The target is a PqqD family protein from Sphingobacterium.

Target sequence: MKLRGDLQLRKLGDDHILVFPGQDQLDVSKVYTFNETAVQIWLELQGKEFNVESVTAVLLDYYEVEEIEAEKDAAKLVKQFEKQGFLI

Starting minibinder: HNSPNVYRRDFFFIVDFPPPRNERGVEIAIPIIKKALIERLRKRGTLSPKSLAQAEEILEIVRGRYLAALQ

All structures and binding effects here are computed rather than measured, and may be mistaken.

If the binder is edited by R8→V/F12→I/I58→K, it is predicted to bind less strongly, so the starting sequence remains the working design. Binder R8 forms a salt bridge with target E36, while F12 and I58 rest against largely nonpolar patches. The variant cannot be placed reliably, so its contacts are unknown, though lysine at 58 may be ill-suited beside target R10, L12 and I17.

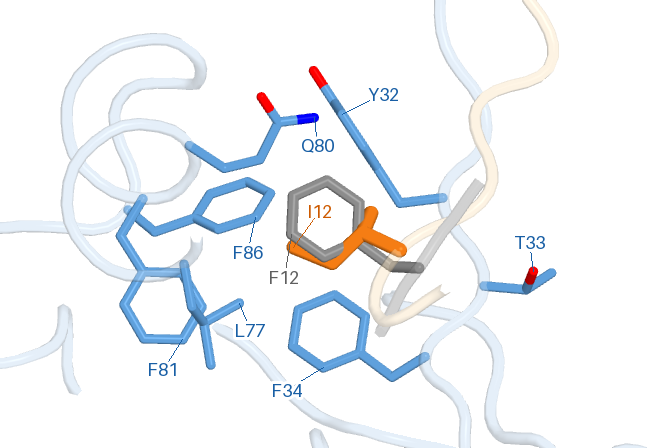
F12→I among target Y32, F34, L77 and F81, with the old side chain gray, the new one orange and target residues blue. The close-ups each come from a single predicted structure, whose polar contacts are dashed; the description keeps to bonds found in a majority of the models.

With F12→I/F17→L, the binder is predicted to hold the target more firmly, and this becomes the working design. I12 keeps contact with target F34, L77 and Q80, and trades Q84 for Y32 and F81. L17 retains the backbone pairing with target S29 but loses the ring's contacts. Branched isoleucine may fit its aromatic surroundings better, although neither replacement is tested alone.

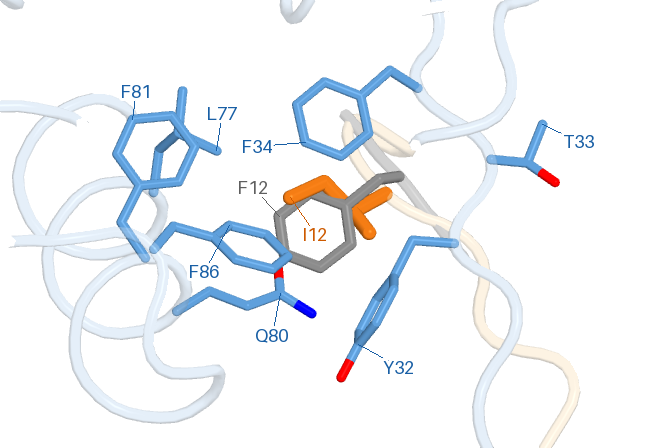
F12→I with target Y32, F34, L77, Q80 and F81.

The model suggests that F11→D/F13→S/A55→I leaves affinity far lower, and the variant is dropped. Backbone hydrogen bonds at 11 and 13 survive, but the binder loses the F11 ring against target T37, D73 and L77, and the F13 ring against target T33. Target D73 may also repel the new aspartate. I55 gains contact with target L12, apparently too little to compensate.

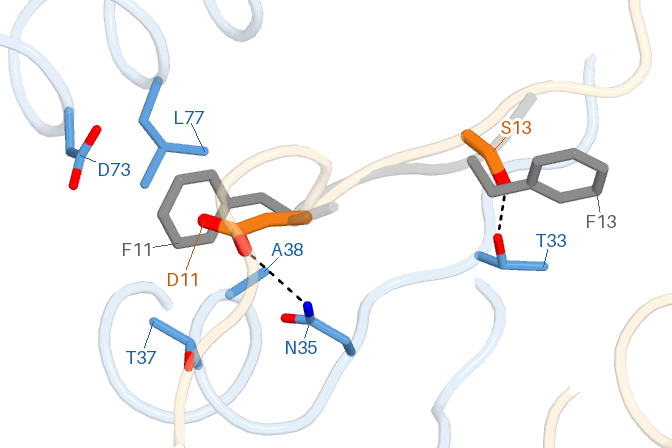
F11→D/F13→S near target T33, N35, T37, D73 and L77.

If edited by R9→K/R40→F, the binder is expected to bind less strongly, so neither replacement stays. K9 preserves the salt bridges to target E69 and D73. F40 lies against target L12, D15 and T33 but cannot pair with the charge of D15 as arginine does, which may be the main cost.

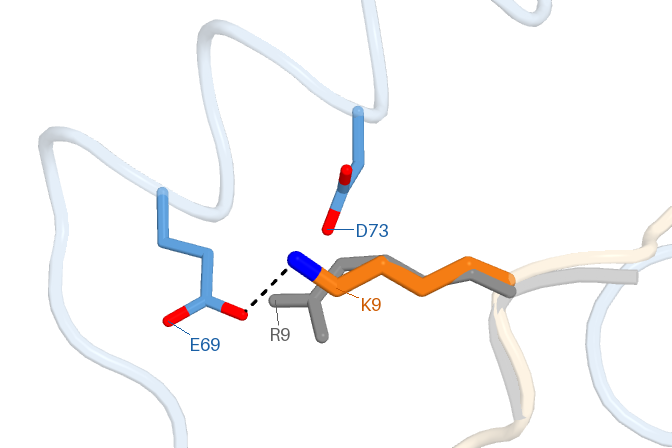
R9→K beside target E69 and D73.

With N5→S/I12→A, the modelled hold is looser, and the working design stands. S5 gives up contact with target Y63 and a backbone hydrogen bond to E64. A12 only grazes target T33, its methyl group probably too small for the hydrophobic pocket that isoleucine occupies.

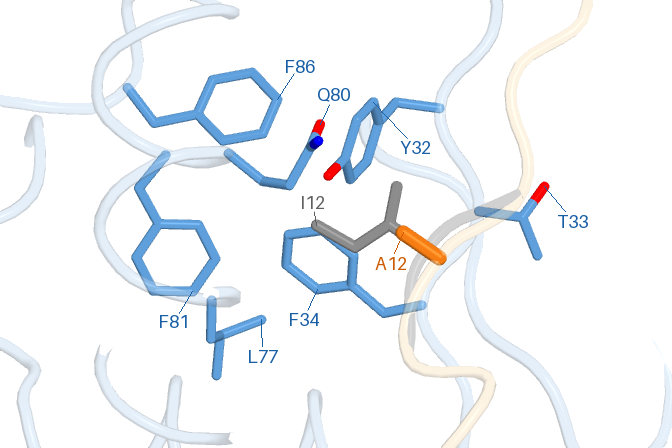
I12→A among target Y32, T33, F34, L77 and F81.

The model puts affinity far lower after I14→D/R40→T/A68→N, which is discarded. Binder D14 forms a salt bridge with target K30, but brings a charge against the Y32 ring, where isoleucine is likely more comfortable. T40 loses the bridge to target D15, while position 68 still only brushes target Q23. A new ion pair need not repay what is given up.

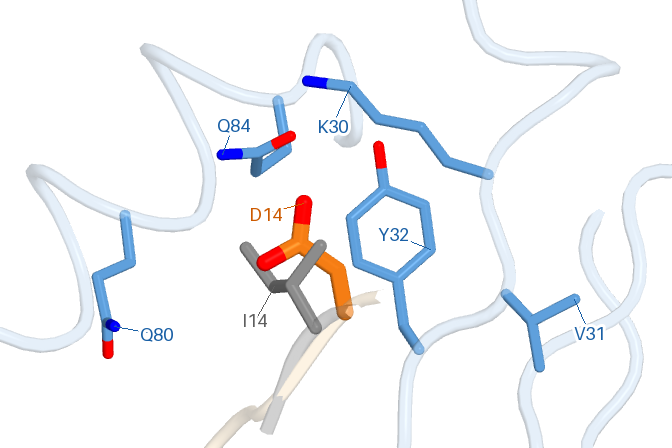
I14→D beside target K30 and Y32.

If the binder takes D16→T/R65→M/A69→L, it is predicted to bind about as strongly, so the working design is unchanged. T16 still touches target K30, M65 reaches target V19 as well as F20, and L69 settles against target Q25 and V28. Losses elsewhere, including contacts with target S29, may offset these gains.

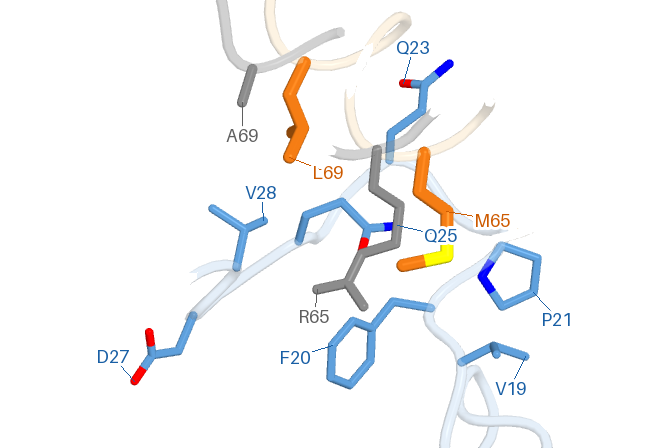
R65→M/A69→L near target V19, F20, Q25 and V28.

With L17→F/A55→L/R65→M, the predicted hold is firmer, and all three replacements enter the working design. The restored F17 ring covers target S29 and V31, L55 leans on target L12, which alanine scarcely reaches, and M65 spans target V19 and F20. Each adds nonpolar contact, so the benefit may be shared.

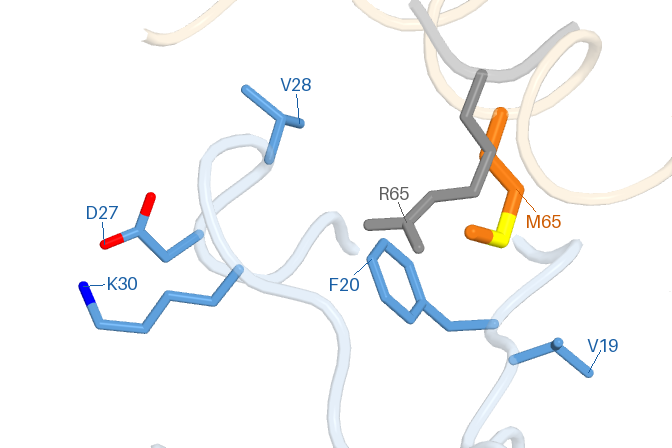
R65→M beside target V19 and F20.

The model suggests that D10→Y/L41→S/I58→W leaves affinity far lower, so it is set aside. In the working design, D10 hydrogen-bonds to target N35, and L41 and I58 both meet target L12. No dependable arrangement emerges for the variant. Serine plausibly strips hydrophobic cover from this patch, while tryptophan may crowd it.

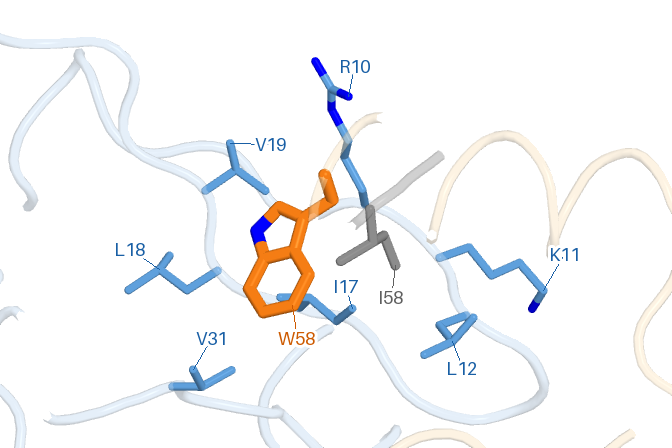
I58→W among target R10, L12 and I17.

If edited by H1→N/A68→R, the binder is expected to bind more strongly, and both replacements are kept. Position 1 has no lasting contact before or after. The long R68 side chain hydrogen-bonds to the backbone of target P21, which alanine's methyl cannot do, making it the likelier contributor.

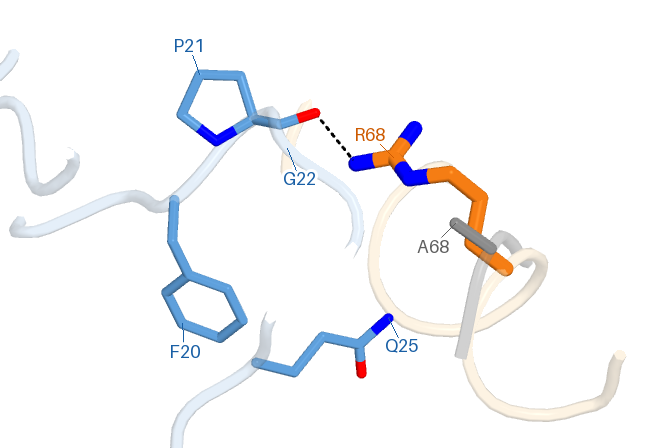
A68→R near target F20, P21 and G22.

With D16→N/L37→H, the binder is predicted to hold far less firmly, and the pair is rejected. Asparagine removes the charge that pairs with target K30, and histidine puts a polar ring where leucine meets target L12 and I17. Either could hurt, but the variant's placement is too uncertain to tell.

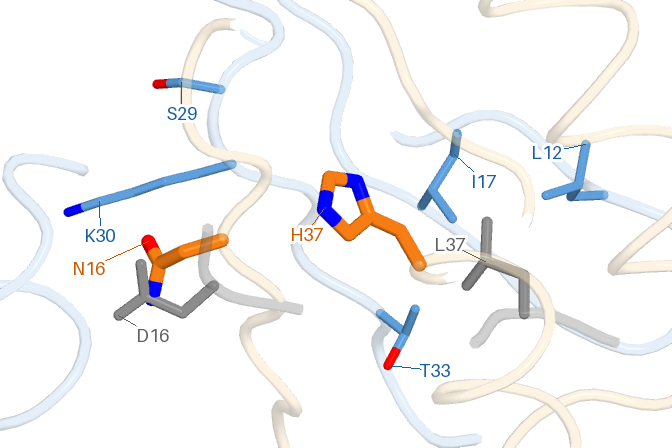
D16→N/L37→H with target L12, I17 and K30.

Computed affinity after D16→L/I33→Q/A69→L is far lower, and the working design stays. This trial also yields no trustworthy complex. Losing the bridge to target K30 may matter, but uncharged T16 and L69 were tolerated together earlier. Suspicion therefore falls on leucine at 16, or on polar glutamine replacing I33 against target V31.

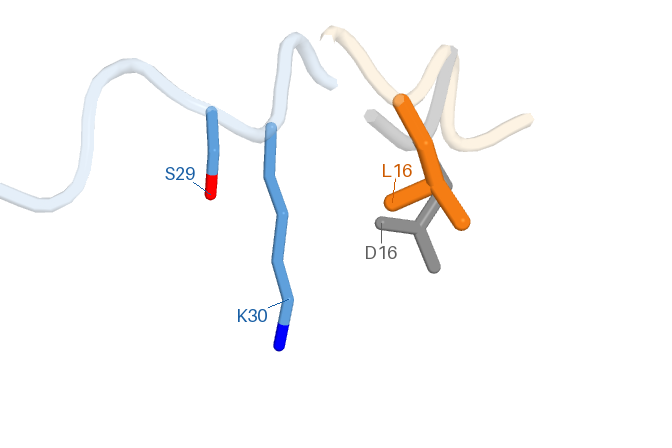
D16→L beside target S29 and K30.

If the binder receives D10→K/D16→E, it is predicted to bind more strongly, and this becomes the working design. K10 hydrogen-bonds to target N35 through its backbone instead of its side chain. E16 touches target K30 without aspartate's salt bridge. These contacts do not readily explain the gain, though neighboring binder F17 now also reaches target V28 and K30.

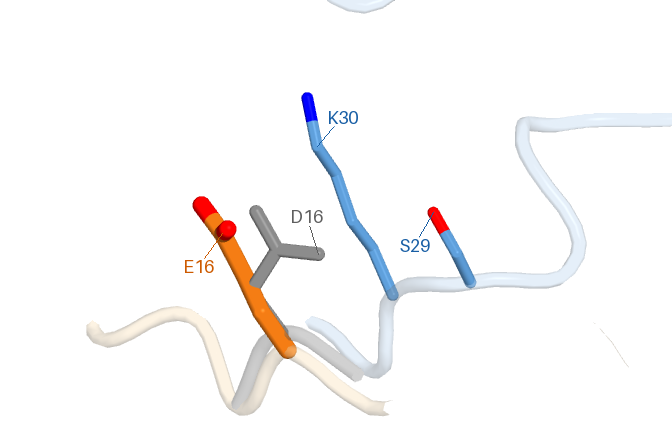
D16→E beside target S29 and K30.

With Y7→V/F17→M/L41→I, the modelled hold is far weaker, and nothing is carried forward. V7 still touches target Y63 and V65 but loses T37, L59 and the hydrogen bond to D73. M17 keeps only its backbone pairing with target S29, while I41 still meets target L12. Removing two broadly engaged aromatic rings is the probable cause.

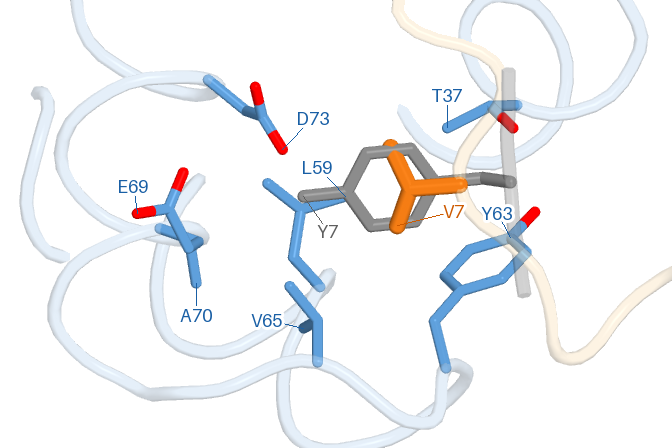
Y7→V among target T37, L59, Y63, V65 and D73.

The model suggests that P4→F/Q54→M leaves affinity lower, so both are dropped. Neither residue at position 4 engages the target consistently. Binder Q54 rests on target L12 and hydrogen-bonds to the G13 backbone, whereas methionine lacks that donor and only skims K11 and L12. The amide seems to matter here.

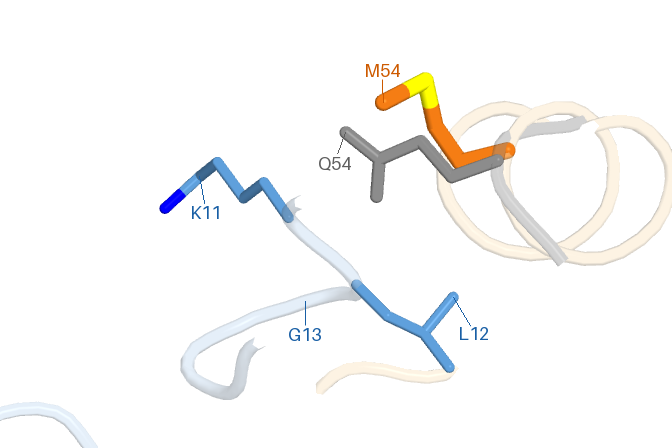
Q54→M near target K11, L12 and G13.

If edited by Y7→F/R9→E, the binder is expected to bind far less strongly, and the working design is retained. F7 lacks the hydroxyl that bonds to target D73, and E9 loses the salt bridges to target E69 and D73. Both withdraw partners from one acidic patch, which probably also repels the glutamate.

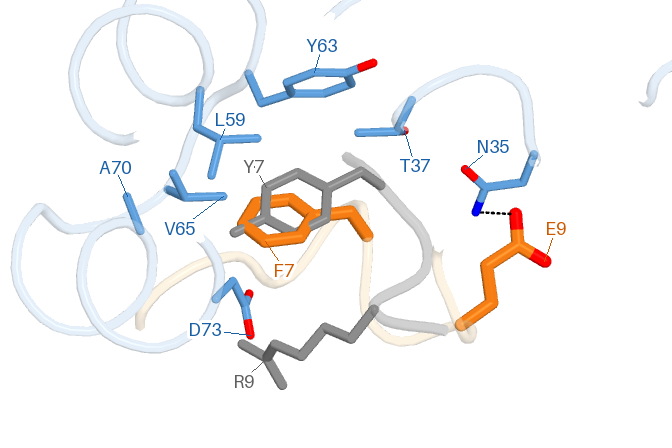
Y7→F/R9→E near target N35, L59, V65 and D73.

With V6→Y/V15→D, the binder is predicted to hold about as firmly, and the pair is not adopted. Y6 gains contact with target E64, while binder F17 loses some of its contacts. Binder D15 keeps valine's backbone hydrogen bond to target V31, perhaps tolerated because that bond needs no particular side chain.

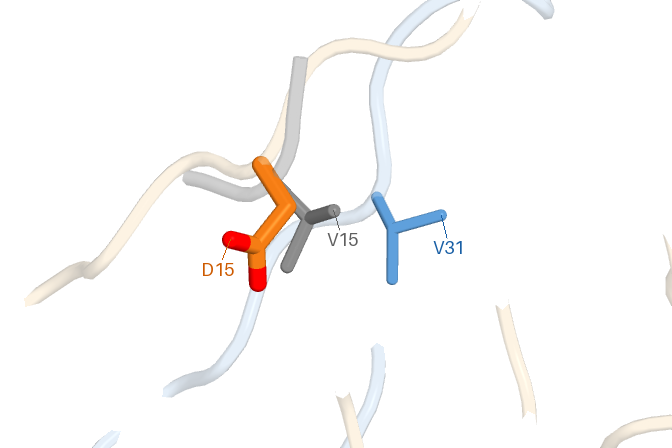
V15→D opposite target V31.

The best design overall carries H1→N/D10→K/F12→I/D16→E/A55→L/R65→M/A68→R. It is predicted to bind far better than the start, with a confidently modelled interface.

Final sequence: NNSPNVYRRKFIFIVEFPPPRNERGVEIAIPIIKKALIERLRKRGTLSPKSLAQLEEILEIVRGMYLRALQ

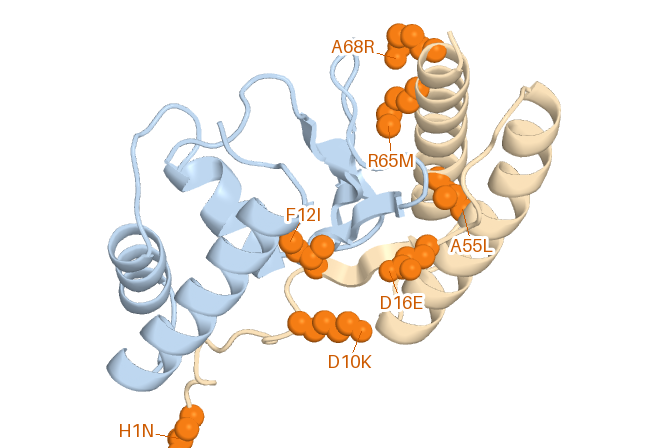
The final complex, with the target pale blue, the binder pale orange and side chains that differ from the start as orange spheres.

The predictions favor a binder whose strand and flanking residues, at 11, 13, 15 and 17, pair with the backbone of target N35, T33, V31 and S29. Along this stretch they prefer phenylalanine at 11, 13 and 17, and isoleucine at 12 and 14. On the binder's helices, nonpolar residues at 33, 37, 41, 55, 58 and 65 cover target L12, I17, V19, F20 and V31.

Around this core, the favored polar partners are binder Y7 and a positive residue at 9 for target D73, R40 for target D15, and Q54 and R68 for the target backbone. Binder positions 6 and 15 appear more forgiving. Because replacements come in groups, individual preferences remain inferences, but the predictions argue against shrinking the aromatic anchors, putting polar or charged groups in hydrophobic patches, and facing the target's acidic residues with another acid.